A lone arginine supplies the only positive charge at this binding site on a DUF3572 family protein, a mostly helical surface rich in alanine and leucine. The binder is a 65-residue minibinder with two helices joined by a loop. All structures and outcomes here come from computer prediction, not from laboratory measurement.

Target sequence: MQQDQAEALAVQALAFIASDPELLPRFLSLTGIEADQIRQAAREPGFLAGVLQFILAHEPTLIRFSEETQTDPALVSRALNALPFGDNRYEQSI

Starting binder: QAAAAALLAFKFRQVLRMVQNYLRRAARGGRVNSEEIRRIFEMLIDVLEAYLEEEERERRRRRRQ

Modelled complex:
Amino acid sequence: MQQDQAEALAVQALAFIASDPELLPRFLSLTGIEADQIRQAAREPGFLAGVLQFILAHEPTLIRFSEETQTDPALVSRALNALPFGDNRYEQSI
Amino acid sequence: QAAAAALLAFKFRQVLRMVQNYLRRAARGGRVNSEEIRRIFEMLIDVLEAYLEEEERERRRRRRQ
């Protein structure tokens, strides 16, 4: 999967989280992002990977996301591996 | 005041629709414009920040009871 495609999927996942009044607070709580820190957090190179990690960590959430966006759940995992700090750099052990 | 809240909700839905339309097109064509993704991402963060600041104001009001 190309990084550009992975970024697009992660942005869609963020929109999905933001549109759900239960998911958004849980995302912020688990990532430790305060409401006034969202713009600073969005500038971090690992932010989008963190969005996909949140989706992948909760199977019911992953299924909902996949159904609403018509995305294969396996693509979410591959997108994470294509993003900066998605463990791709260090999990590729030499 | 009701008009301002309705305008914010309307803008939030517009941004989400733009994101969904773009990503659906990109997924079908396999072609992704990085600059357009970044622009959409920034708009989503702008709307999200405004929404969360409003939520923070309400939370602080409840603490001052």

At the start, the binder's first helix lies along the target from A8 to S19, while its second reaches the arginine, R39, and nearby nonpolar residues. Each trial edits the best design so far and is compared with it.

## Trial 1: E49N+Y51V

What do E49N+Y51V do in the second helix? The design ranks about the same, and neither edit is kept. N49 still lies against target I38 and R39 but loses glutamate's salt bridge to R39, while V51 gives up tyrosine's contact with target L24. Both interactions appear dispensable in this setting.

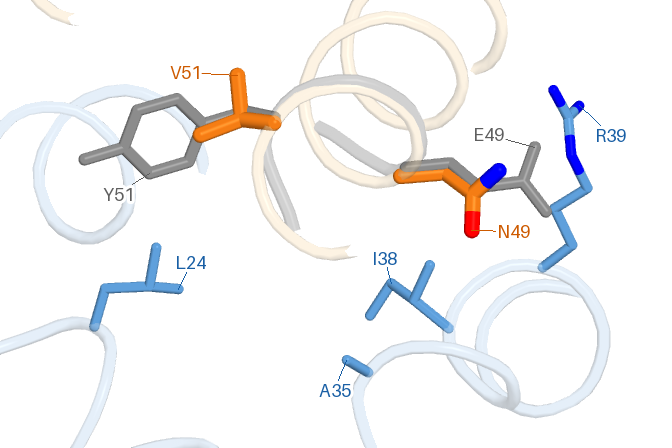
E49N+Y51V near target L24, I38 and R39, with old side chains gray, new ones orange and target residues blue. Dashes in these pictures mark polar contacts in a single prediction; the text follows the consensus of the predictions, so the two can differ.

## Trial 2: F12I

How does F12I fare in the first helix? Predicted affinity rises, making this the best design so far. Phenylalanine touched target A18, and isoleucine touches S19 as well. Binder Y22 gains target A8 and binder L48 gains target L14 and A18, although the loop's V32 loses target D4 and Q5. The more compact side chain may let both helices settle better.

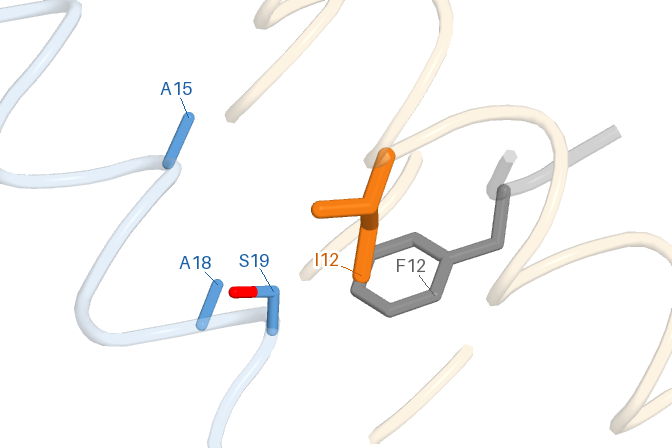
F12I beside target A15, A18 and S19.

## Trial 3: I12L+F41V

What follows from I12L+F41V, one edit in each helix? Computed binding goes down, so both are dropped. L12 makes no lasting target contact. F41 nestled among target V11, L14, A42, F47 and L48, whereas valine only grazes V11 and A42. Underfilling that hydrophobic pocket is a likely cost, though the change at 12 may contribute.

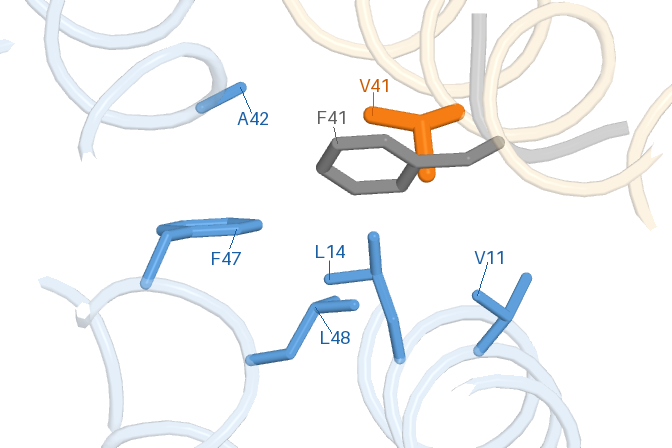
F41V among target V11, L14, A42, F47 and L48.

## Trial 4: Y22N+L23P

How does the first helix take Y22N+L23P? The variant ranks lower and is set aside. Y22 rested on target A8, and L23 on target A8 and L9; neither replacement holds a contact. Proline also lacks the backbone NH that a helix uses for hydrogen bonding, so distortion may add to the lost packing.

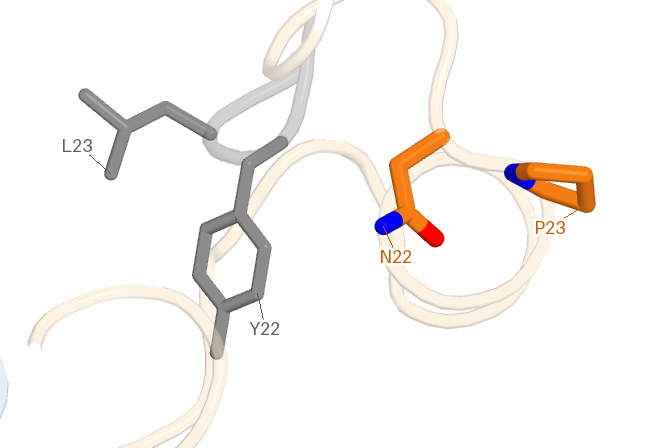
Y22N+L23P, with the old binder laid onto the new pose and no target residue close enough to draw.

## Trial 5: S34D+Y51Q

What comes of S34D+Y51Q in the second helix? Predicted affinity holds roughly steady, and the edits are not carried forward. Residue 34 only brushes target D4, before and after. Q51 trades tyrosine's packing on target L24 for a light touch there and on A18, and binder F41 loses target L14. Again, the ring at 51 seems to matter little.

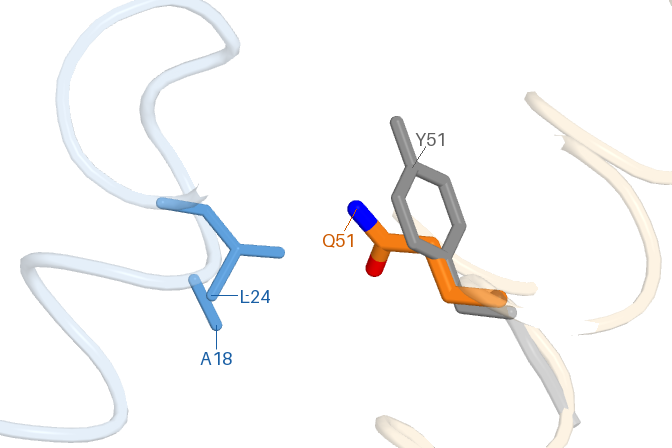
Y51Q near target A18 and L24.

## Trial 6: S34F+L52R

Where do S34F+L52R, also in the second helix, leave the design? It ranks far lower and is discarded. No reliable binding pose emerges, so the new contacts are unknown. S34 hardly met the target, but L52 sat against target L28, A35 and I38. A charge in that nonpolar patch is a plausible cause, though F34 cannot be cleared.

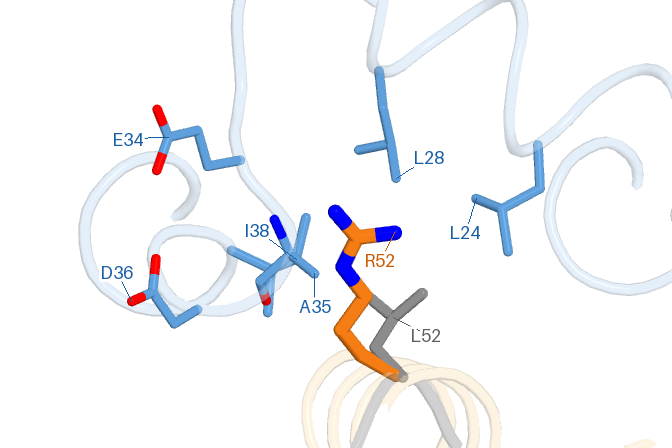
L52R laid onto the earlier design's pose, near target L28, A35 and I38.

## Trial 7: I45R+L48A

What happens with I45R+L48A, a turn apart in the second helix? Computed binding drops sharply, and the pair is rejected. The complex can no longer be modelled with confidence. I45 lay against target R39 and A42, where an arginine could meet charge repulsion. L48 covered target L14, A18 and L24, which alanine is probably too short to span. Either edit could be responsible.

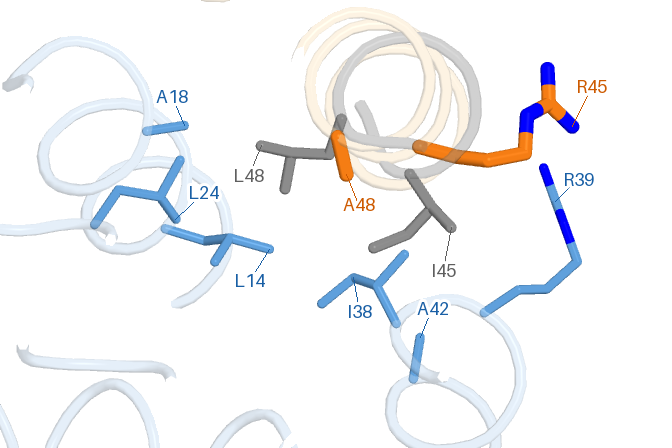
I45R+L48A laid onto the earlier design's pose, near target L14, A18, L24, R39 and A42.

## Trial 8: L48W

What does L48W do at the same spot? Predicted affinity falls steeply, so leucine stays. This variant also lacks a dependable pose. Tryptophan is hydrophobic but much bulkier than leucine, which suggests that the space beside target L14, A18 and L24 has a size limit.

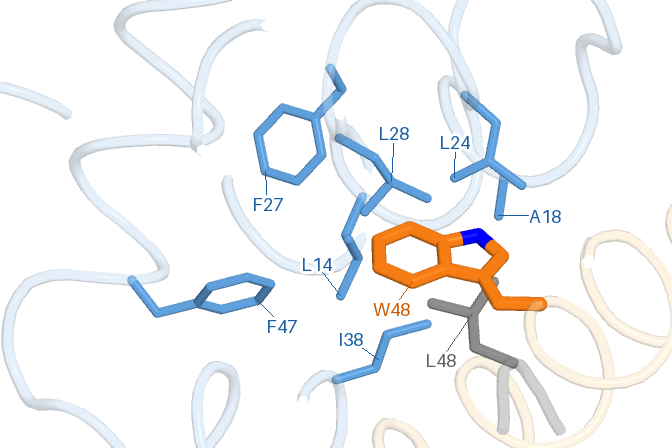
L48W among target L14, A18, L24, F27 and I38.

## Trial 9: L16K+V19K

How do L16K+V19K play out in the first helix? The design ranks lower, and both are left behind. L16 lay on target A15, and V19 on target A8, V11 and Q12. The pose shifts: K16 merely skims target S19, while K19 hydrogen-bonds to it and forms a salt bridge with target E68. Binder I12, Y22 and L23 lose contacts, and the new polar links apparently fail to repay the lost packing.

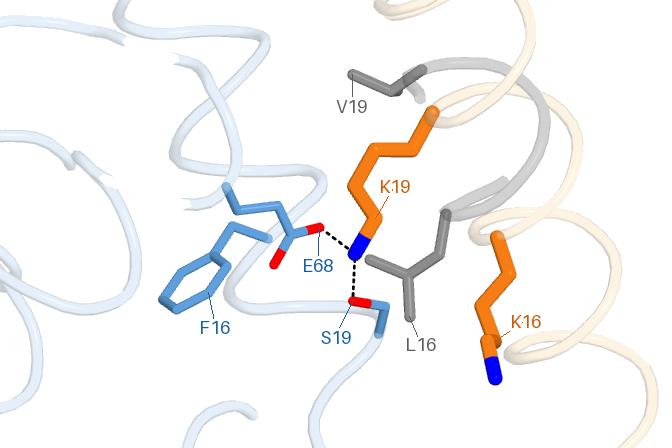
L16K+V19K near target F16, S19 and E68, with the old binder laid onto the new pose.

## Trial 10: Y22L+L44S

What is the effect of Y22L+L44S, across the two helices? Computed binding goes down a long way, and neither is retained. L22 scarcely reaches target A8. L44 packed against target L14 and A15, while serine only brushes V11 and L14. A small polar group probably leaves this greasy surface poorly covered, although its effect is not isolated.

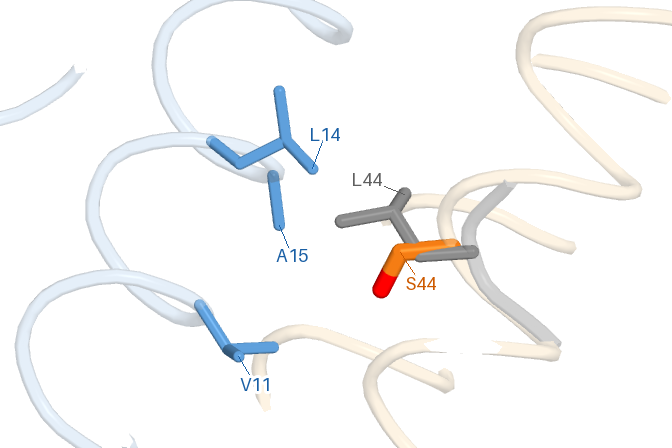
L44S beside target V11, L14 and A15.

## Trial 11: L48I

And how does L48I compare in the second helix? The ranking is essentially unchanged, and leucine remains. Isoleucine meets the same target residues, L14, A18 and L24. Set beside the tryptophan result, this suggests that size matters more here than where the side chain branches.

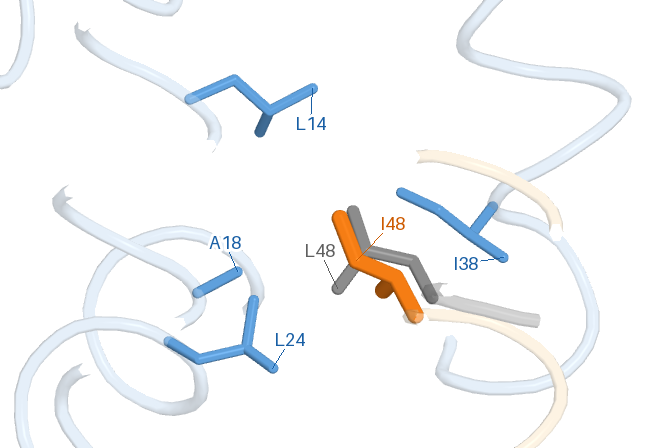
L48I among target L14, A18, L24 and I38.

## Trial 12: Q20R+Y22V

What do Q20R+Y22V bring to the first helix? The variant ranks higher and becomes the best design so far. R20 only grazes target Q12, losing glutamine's faint contacts with target E68 and T69, and V22 sits more loosely on target A8 than tyrosine did. Meanwhile binder L23 gains target Q12, and V32 regains target D4 and Q5. The benefit may lie in this repacking, but neither edit can be credited alone.

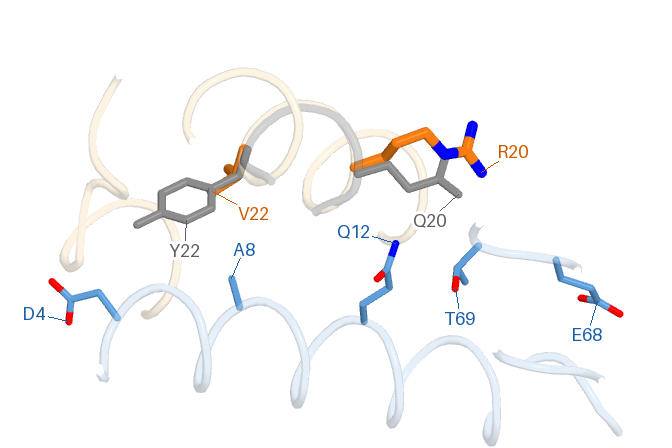
Q20R+Y22V near target A8, Q12, E68 and T69.

## Trial 13: I12Q+V32I

How do I12Q+V32I, in the first helix and the loop, turn out? Predicted affinity falls, and the edits are dropped. Q12 hydrogen-bonds to the backbone of target A18 but gives up isoleucine's packing on A15, A18 and S19. I32 touches target A8 in place of D4 and Q5. With other contacts rearranging too, the hydrogen bond seems insufficient compensation.

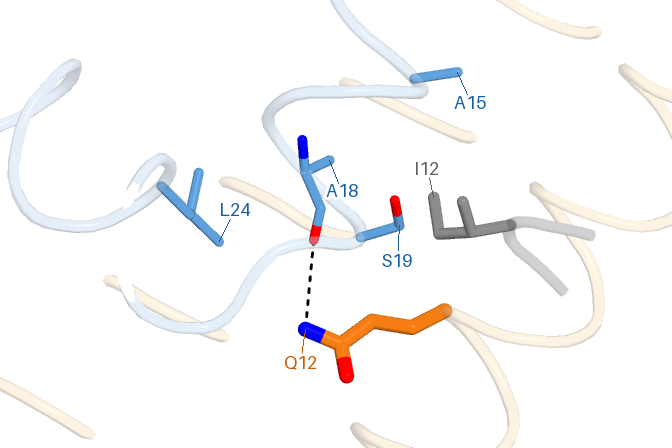
I12Q beside target A15, A18 and S19.

## Trial 14: L16V

What does L16V change in the first helix? Computed binding goes down, so the edit is not kept. Valine still touches target A15, as leucine did, but binder V19 loses target A8. The contacts explain little; valine's weaker preference for helices is one possible cause.

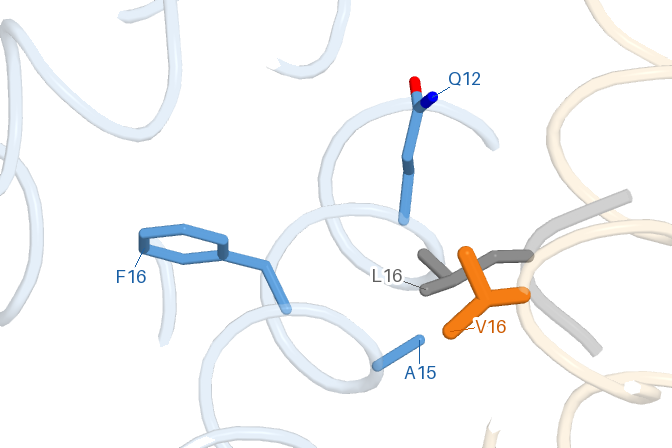
L16V near target Q12, A15 and F16.

## Trial 15: L23I+L52T

What results from L23I+L52T, one in each helix? The design ranks much lower and is set aside. I23 keeps target A8 and Q12 but loses L9, and T52 keeps target A35 and I38 but loses L28. Both replacements branch close to the backbone and may lack leucine's reach to those target leucines. Their separate effects are unknown.

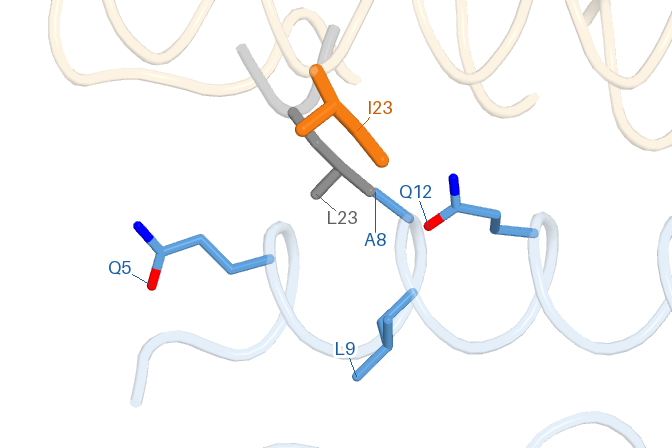
L23I near target A8, L9 and Q12.

## Trial 16: V22F+I37M

How does the design respond to V22F+I37M, on either side of the loop? Predicted affinity falls heavily, and both are discarded. F22 packs on target A8, which valine only grazed. M37 keeps A8 and exchanges target E7 for V11, while binder V19 loses A8. Crowding around that alanine is conceivable, but these modest shifts do not account for so large a fall.

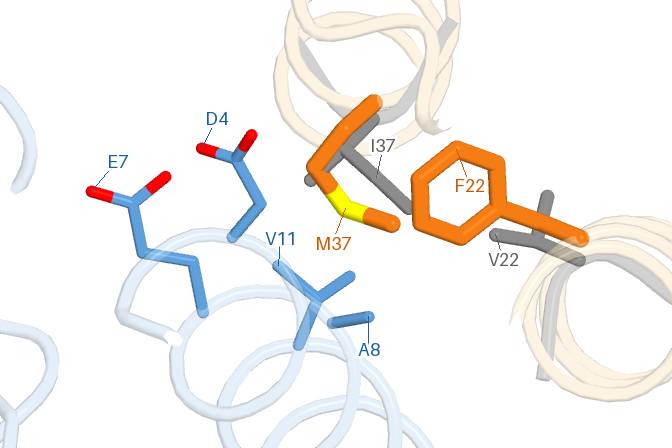
V22F+I37M near target D4, E7, A8 and V11.

## Trial 17: L16Q+F41Y

What do L16Q+F41Y do across the two helices? Computed binding goes up, and both edits are kept. Q16 swaps leucine's packing on target A15 for light contact with A15, F16 and S19. Y41 stays against target V11, A42, F47 and L48, loses L14, and adds a hydrogen bond to the backbone of A42. Gaining that bond while keeping an aromatic ring is an appealing explanation, though Q16 may contribute.

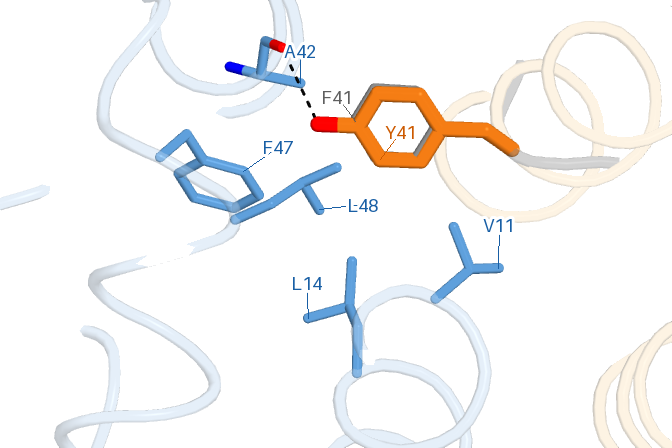
F41Y among target V11, L14, A42, F47 and L48.

## What this target wants

The best design overall carries F12I+L16Q+Q20R+Y22V+F41Y. It ranks far higher than the start, with a confidently predicted interface.

Final binder: QAAAAALLAFKIRQVQRMVRNVLRRAARGGRVNSEEIRRIYEMLIDVLEAYLEEEERERRRRRRQ

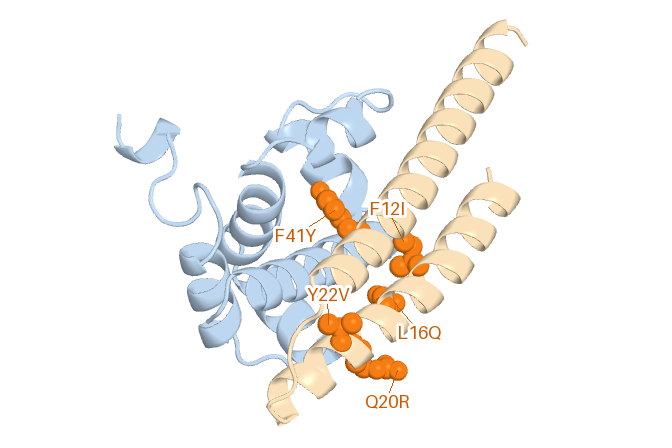
The final complex, with the target pale blue, the binder pale orange and side chains that differ from the start as orange spheres.

The predictions favor a largely hydrophobic face with carefully sized side chains. On the second helix, that means an aromatic residue at 41 against target V11, A42, F47 and L48, with tyrosine also able to bond to the backbone. It also means leucine at 44 over target L14 and A15, leucine or isoleucine at 48, and leucine at 52 reaching target L28. Binder I45 lies against target R39 and A42. Binder D46 and E49 form salt bridges with R39, although the E49 bridge and the ring at 51 appeared dispensable earlier.

On the first helix, isoleucine is favored over phenylalanine at 12, beside target A18 and S19. Binder V19 and L23, joined by the loop's V32 and the second helix's I37, cover the target from D4 to Q12.

Single edits argue against tryptophan at 48 and valine at 16. Paired edits suggest, less firmly, avoiding positive charges at 19, 45 and 52, small side chains at 41, 44, 48 and 52, and proline at 23. New polar bonds look most useful when the surrounding packing survives.